The surface that this minibinder covers is a largely hydrophobic patch of loops and helices, with a few charged side chains at its edges. It belongs to a DUF2505 domain-containing protein from Pseudonocardia.

Target sequence: MPTPLRLDEIFPLPPDAAVARLLDRDLYADRLAAVGGPGAGLVAFEREGDRLRVVLRQGVPAGALPASVRRFLAGALVLEREERWRIADERADGEFTLSASGAPAGAAGTLTIGADPAGSALHIDGEVEVRVPLLGAAIEAVVAERALALMTEEMRWTAERLGG

Starting binder: PSMGRLFDRVFSREQQEEIARHYEETGDVEAALELIAELFIENFRRALGEDYDEDSEEIRSSMRLILALLMQDFREYAAEQARQ

This is the structural model for those sequences.
């Protein structure tokens, strides 16, 4: 049973400025360096006309698991996020997926940037799904909480960078 | 202080007390993580019984995810203890 993943962030910028500044390669790179964690990287930032594809990776360092289990639970958990956007002057609409290499967990949903009475807003609306025996719903709730916390930290950093 | 709700679902109260006591006595986060991994694998294997297959990628990926979350929670708990 999928768990909702929702986040809204308001920016004190007009929507056209928000689109331009939020969907900027350097912003993505700077955010990953600041809050992306060890091994984070911008894998792709590909713009063709009004379409943008962003792929980014965040990881746990090699050897994060205790030594006693590393051999048979081999591999670091690596988060990969892909975003696909359609961009207009004063709004952008996107889809995202988040997958965890080496774990039976993921998320998917939509992203929008557009106007807000206080300036502009980014809306994220998705679902987390975890396929784990025995504890699936409990684990899914925890994974959803962690994904939300990560995205919240990203958005707080972003809001600080874009305004003040 | 609680180690978190995932600990409550994975470990008995006695096991959580054992983990906390071990960490209080040693101050060694990595040693506590080894104990957590040992207890978790034992609990998971026991709960699955005949369905446990350590060569199954499905089982291994499940354990990897759950253990990673437990370790994250314990590191946060340990950091909180160090600030007191």
């Amino acid at each position: 049973m999928p768990t909702p993943l929702r986040l809204d962030e308001i920016f004190p910028l007009p929507p056209d400025a928000a689109v331009a500044r939020l969907l900027d390669r350097d912003l993505y790179a700077d955010r990953l360096a600041a809050v992306g964690g060890p091994g984070a990287g911008l894998v792709a930032f590909e713009r063709e006309g009004d379409r943008l594809r962003v792929v980014l990776r965040q990881g746990v360092p090699a050897g994060a698991l205790p030594a006693s289990v590393r051999r048979f639970l081999a591999g670091a958990l690596v988060l990969e996020r892909e975003e696909r956007w359609r961009i207009a002057d004063e709004r952008a609409d996107g889809e995202f997926t988040l997958s965890a290499s080496g774990a039976p967990a993921g998320a998917a949903g939509t992203l929008t940037i557009g106007a807000d009475p206080a300036g502009s807003a980014l809306h994220i609306d998705g679902e987390v799904e975890v396929r784990v025996p025995l504890l699936g719903a409990a684990i899914e709730a925890v994974v959803a909480e962690r994904a939300l916390a990560l995205m919240t930290e990203e958005m707080r950093w972003t809001a600080e960078r874009l305004g003040g | 202080p609680s180690m978190g709700r995932l600990f409550d679902r994975v470990f008995s109260r006695e096991q959580q007390e054992e983990i906390a006591r071990h960490y209080e006595e040693t101050g060694d986060v990595e040693a506590a993580l080894e104990l957590i991994a040992e207890l978790f694998i034992e609990n998971f294997r026991r709960a699955l019984g005949e369905d446990y297959d350590e060569d199954s990628e499905e089982i291994r990926s499940s354990m990897r995810l759950i253990l990673a979350l437990l370790m994250q929670d314990f590191r946060e708990y340990a950091a909180e203890q160090a600030r007191q």

All structures and binding outcomes here are computational estimates, and none has been measured. Mutated residues always belong to the binder, and each trial is built on and compared with the running best.

Trial 1 changes Met71 to Phe in helix 4, which is predicted to be beneficial. Both side chains rest against target Leu65 and Pro66, but a rigid ring may suit the proline better than flexible methionine does. Binder Arg60 also gains a hydrogen bond to the backbone of target Phe72. Phe71 is carried forward.

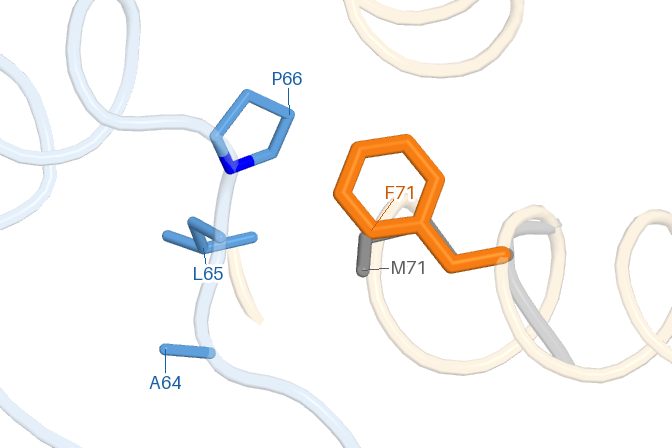
Met71 to Phe beside target Ala64, Leu65 and Pro66, with the old side chain gray, the new one orange and target residues blue. In every panel, a dashed line is a polar contact in that particular model; a bond that most other predictions lack is treated as absent in the text.

In trial 2, Arg60 to Leu in helix 4, predicted affinity falls sharply. The arginine lies against target Phe72 and bonds to its backbone, whereas the mutant cannot be placed reliably on the target. Leucine's inability to make that bond may be responsible. Arg60 stays.

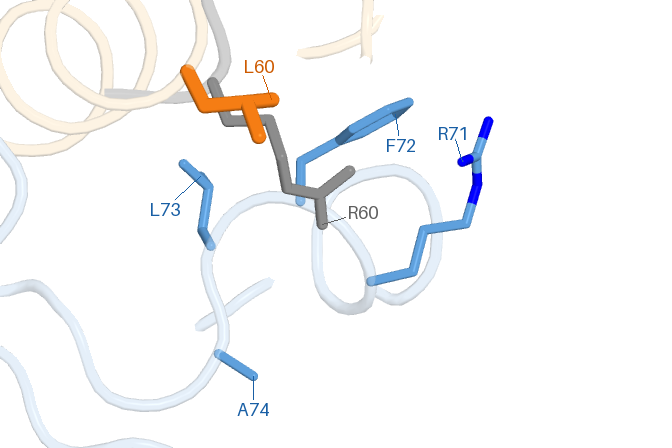
Arg60 to Leu near target Arg71, Phe72 and Leu73.

Trial 3, Glu24 to Arg in helix 2, is predicted to be neutral. Neither residue makes a lasting contact with the target, which probably explains why reversing the charge matters little. The running best is unchanged.

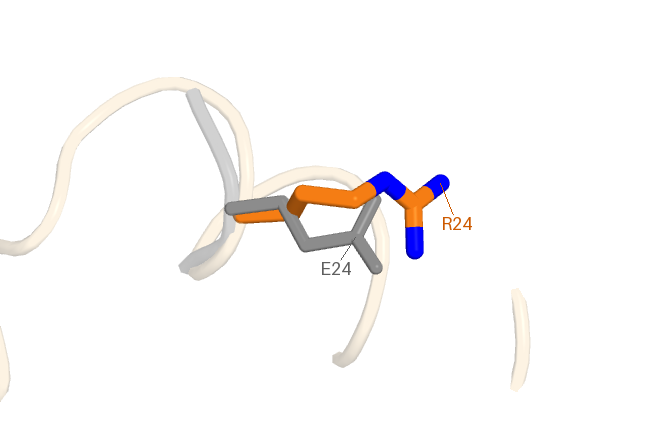
Glu24 to Arg, with no target residue near enough to draw.

Arg5 to Thr in helix 1, trial 4, is predicted to be tolerated. A salt bridge to target Glu145 disappears and threonine puts nothing in its place, suggesting that this ion pair contributes little. The mutation is not adopted.

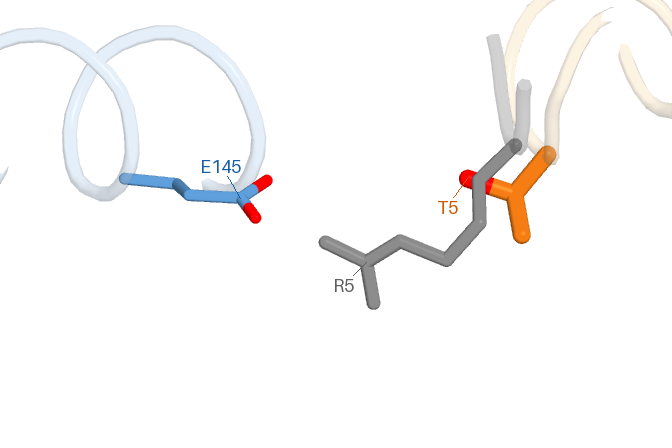
Arg5 to Thr, shown with target Glu145.

Trial 5 combines Glu30 to Val in helix 3 with Leu65 to Tyr and Leu69 to Ile in helix 4, and is predicted to be severely damaging. Beforehand, Glu30 only grazes target Pro66, but binder Leu65 fits against target Ala103, Pro104 and Ile139, and Leu69 against target Ile139, Val142 and Arg146. No dependable complex emerges afterwards. Tyrosine may fit poorly in the leucine's nonpolar site, though the effects cannot be separated. The set is dropped.

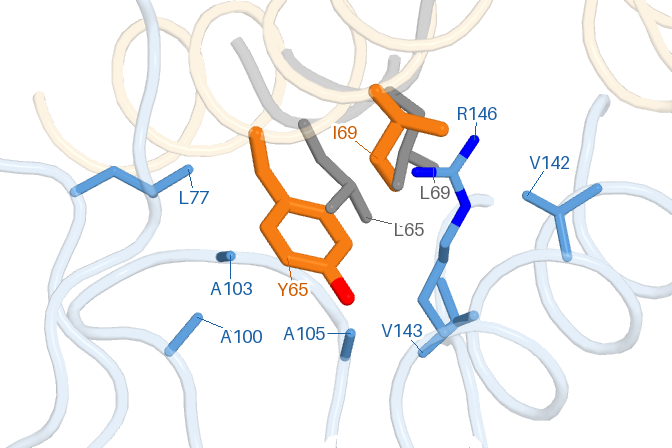
Leu65 to Tyr and Leu69 to Ile among target Ala103, Val142, Val143 and Arg146.

Trial 6 pairs Arg9 to Lys in helix 1 with Phe44 to Tyr in helix 3, and is expected to help. Lysine keeps the arginine's contact with target Ala138. Where phenylalanine just reaches target Pro133, tyrosine hydrogen-bonds to its backbone and leans on target Leu135. Binder Glu58 also meets target Pro133, and the bond to the target Phe72 backbone passes from binder Arg60 to Arg64. The added hydroxyl is a plausible contributor, although it is not tested alone. Both mutations join the running best.

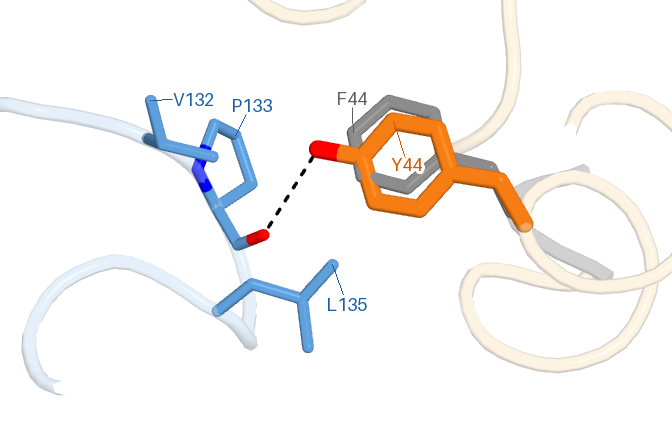
Phe44 to Tyr alongside target Val132, Pro133 and Leu135.

Glu54 to Gln, Arg60 to Trp and Arg75 to Glu make up trial 7, which is predicted to weaken binding. Position 54, in the loop before helix 4, loses its salt bridge to target Arg71, and position 75 its faint contact with target Gly63. Tryptophan removes a positive charge near target Arg71 and settles on target Phe72, but binder Met63 leaves that ring and Glu58 leaves target Pro133. The bulky indole may disturb its neighbours. None of these mutations is kept.

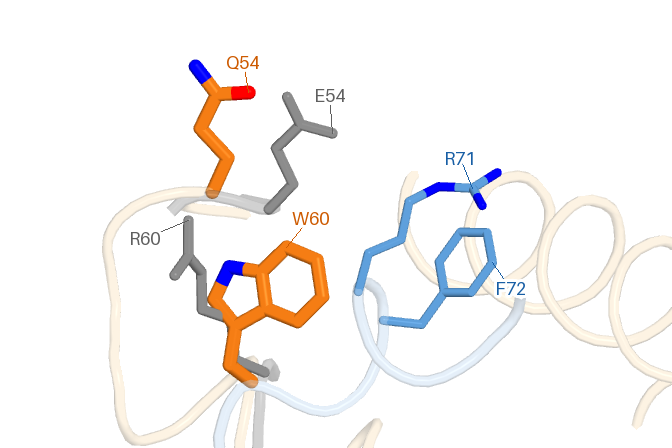
Arg60 to Trp and Glu54 to Gln near target Arg71 and Phe72.

Trial 8, Ile59 to Thr with Ala82 to Arg in helix 4, is expected to hurt. Position 82 has no steady target contact in either form, while threonine gives up the isoleucine's light contact with target Pro133. Binder Glu58 also parts from that proline, and Glu54 from target Arg71. Ile59 may help position this stretch of the binder, and the pair is set aside.

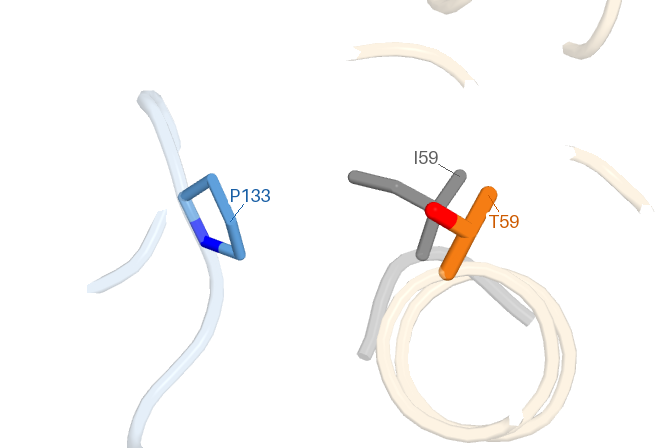
Ile59 to Thr beside target Pro133.

Ile59 to Leu alone, in trial 9, is predicted to be deleterious. Again binder positions 59 and 58 lose target Pro133, although Tyr44 gains target Leu134. Since leucine is similarly hydrophobic and threonine similarly branched, the site seems to favor isoleucine's combination of shape and nonpolar bulk. Ile59 remains.

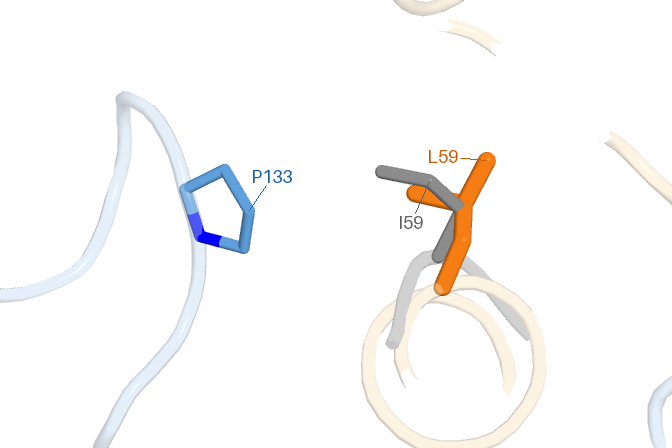
Ile59 to Leu beside target Pro133.

Trial 10 brings Glu38 to Tyr and Phe40 to Met in helix 3 together with Arg60 to Glu, and predicted affinity holds roughly steady. Position 38 loses a marginal contact with target Ser68, and position 40 still brushes target Leu135. Glu60 skims target Phe72 and removes the like-charge pairing with target Arg71, whose salt bridge to binder Glu54 lapses. Arg60 may be more replaceable than in trial 2 because binder Arg64 supplies the backbone bond here. The running best stands.

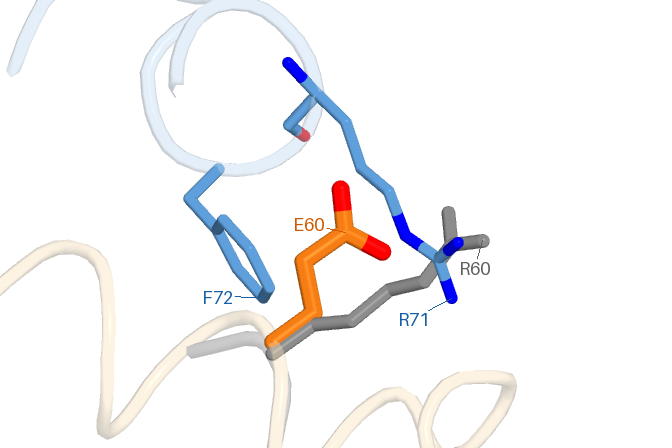
Arg60 to Glu with target Arg71 and Phe72.

In trial 11, Val10 to Met in helix 1, with Ile66 to Leu and Leu69 to Phe in helix 4, is expected to hurt badly. Val10 sits at the fringe of target Leu135, Ile66 covers target Val132 and Ile139, and Leu69 covers target Ile139 and Val142. The mutant has no trustworthy bound arrangement and is discarded. Larger or differently branched side chains may crowd this aliphatic surface.

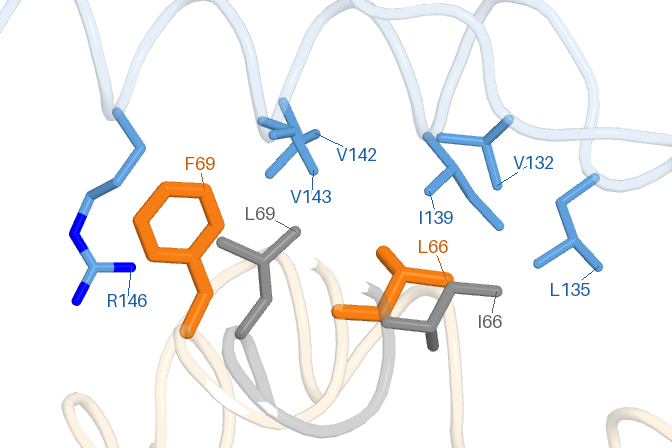
Leu69 to Phe and Ile66 to Leu facing target Val132, Leu135, Ile139 and Val142.

Trial 12 introduces Leu48 to Tyr in helix 3, plus Arg64 to Ala and Leu65 to Gln in helix 4, and predicted affinity falls steeply. In the running best, Leu48 contacts target Leu134, while Arg64 runs along target Leu73 and Leu77 and bonds to the backbones of target Phe72 and Gly102. Alanine cannot make those bonds, and glutamine brings an amide into the nonpolar site at target Ala103, Pro104 and Ile139. Either could matter, but the mutant's placement is too uncertain to tell. Nothing is retained.

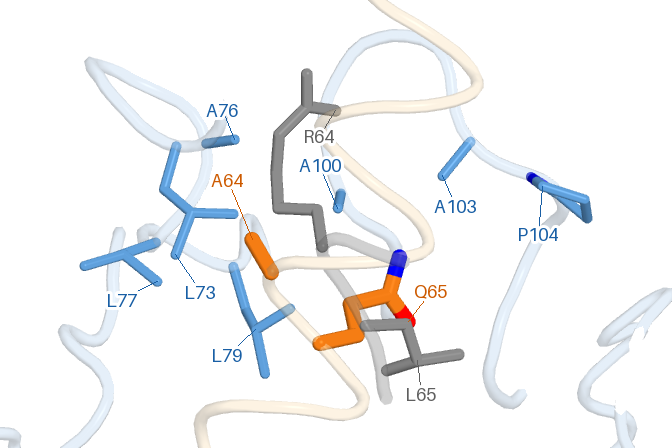
Leu65 to Gln and Arg64 to Ala among target Leu73, Leu77, Ala103 and Pro104.

The loop mutation Glu54 to Leu, trial 13, is predicted to be neutral. The salt bridge to target Arg71 goes, while binder Tyr52 picks up target Pro133. Losing that bridge is therefore unlikely to explain trials 7 and 8 by itself. The running best keeps Glu54.

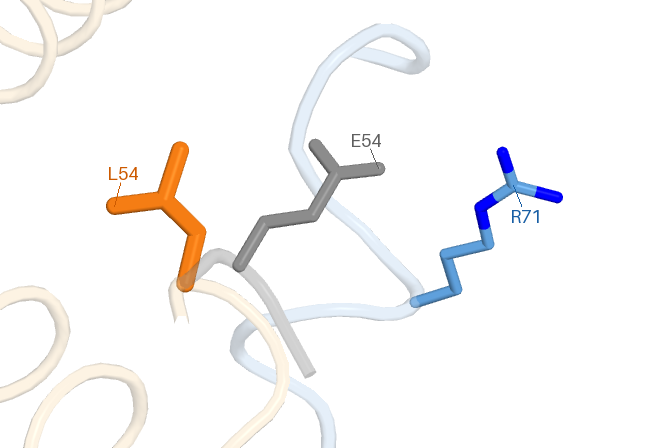
Glu54 to Leu near target Arg71.

Trial 14 changes Arg5 to Pro, Leu6 to Ala and Ile66 to Val, and predicted affinity rises. In helix 1, proline meets target Glu145, which Arg5 no longer engages by this stage, and alanine trades the leucine's contact with target Ile139 for a slight one with target Val142. In helix 4, valine keeps target Ile139 but releases target Val132. Binder Phe40 closes on target Leu135, and Arg60 takes back the bond to target Phe72 from Arg64. Smaller side chains may let the helices seat better, though the contacts offer no clear explanation. All three mutations are carried forward.

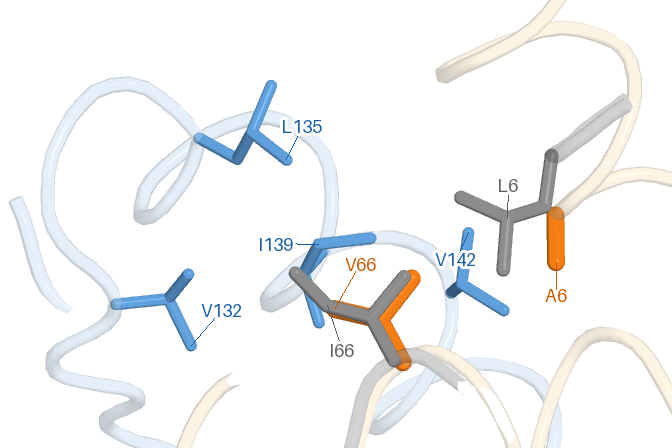
Ile66 to Val and Leu6 to Ala with target Val132, Leu135, Ile139 and Val142.

Arg60 to Glu with Leu65 to Ile, trial 15, is predicted to weaken binding greatly. Glutamate loses the backbone bond to target Phe72 and only skirts that residue and target Arg71. Binder Leu65 spans target Ala103, Pro104, Ile139 and Val143, whereas isoleucine, branching nearer the backbone, retains just Ala103. Trial 10 casts suspicion on the isoleucine, but Arg60 had no backbone bond to lose there, so both may contribute. Neither is kept.

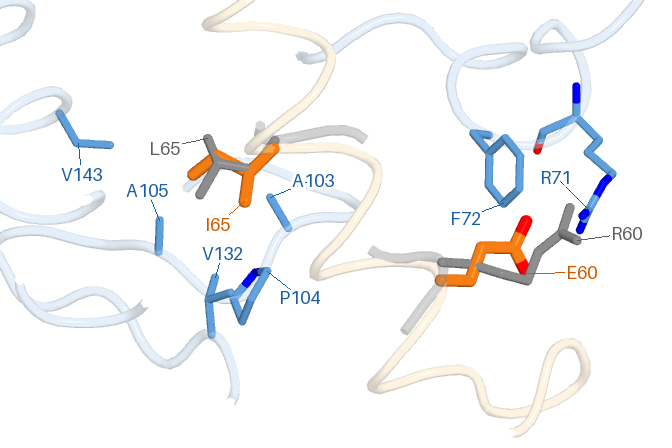
Leu65 to Ile and Arg60 to Glu with target Arg71, Phe72, Ala103, Pro104 and Val143.

Trial 16, Leu33 to Phe in helix 3 with Ser61 to Tyr and Arg64 to Leu in helix 4, is predicted to be deleterious. The rings firm up previously faint contacts, Phe33 with target Pro66 and Tyr61 with target Gly102 and Ala103. Leu64, however, touches target Leu73 in place of target Leu77 and Gly102. The backbone bonds to target Gly102 and Phe72 vanish, and binder Leu65 loses target Ala103. These losses appear to outweigh the added packing, and the set is rejected.

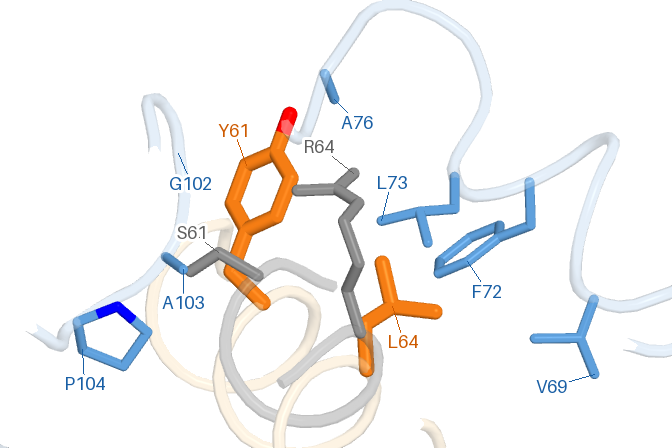
Arg64 to Leu and Ser61 to Tyr near target Phe72, Leu73, Gly102 and Ala103.

The best design overall comes from trial 14 and is predicted to bind far better than the start. It carries Arg5 to Pro, Leu6 to Ala, Arg9 to Lys, Phe44 to Tyr, Ile66 to Val and Met71 to Phe.

Final binder: PSMGPAFDKVFSREQQEEIARHYEETGDVEAALELIAELFIENYRRALGEDYDEDSEEIRSSMRLVLALLFQDFREYAAEQARQ

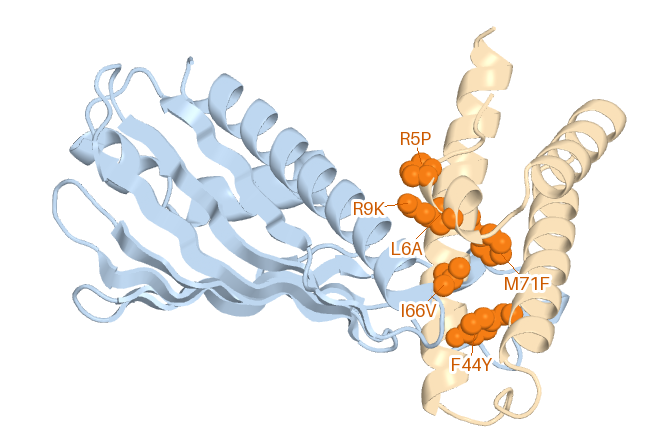
The whole final complex, with the target pale blue, the binder pale orange and side chains that differ from the start as orange spheres.

Against this target, the predictions favor a closely fitted hydrophobic face on binder helix 4: leucine at 65 for target Ala103, Pro104, Ile139 and Val143, modest aliphatic residues at 66 and 69 for target Ile139 and Val142, phenylalanine at 71 for target Leu65 and Pro66, and isoleucine at 59. They also favor side chains that can donate hydrogen bonds to the target's loop backbones, namely arginines at 60 and 64 and, tested only with Lys9, tyrosine at 44. Small residues at 5 and 6 do well alongside Val66, while salt bridges from 5 and 54 appear dispensable. The changes to avoid, mostly inferred from combined mutations, are replacing binder Leu65 or Ile59, adding bulk around position 69, and removing an arginine that holds the target's backbone.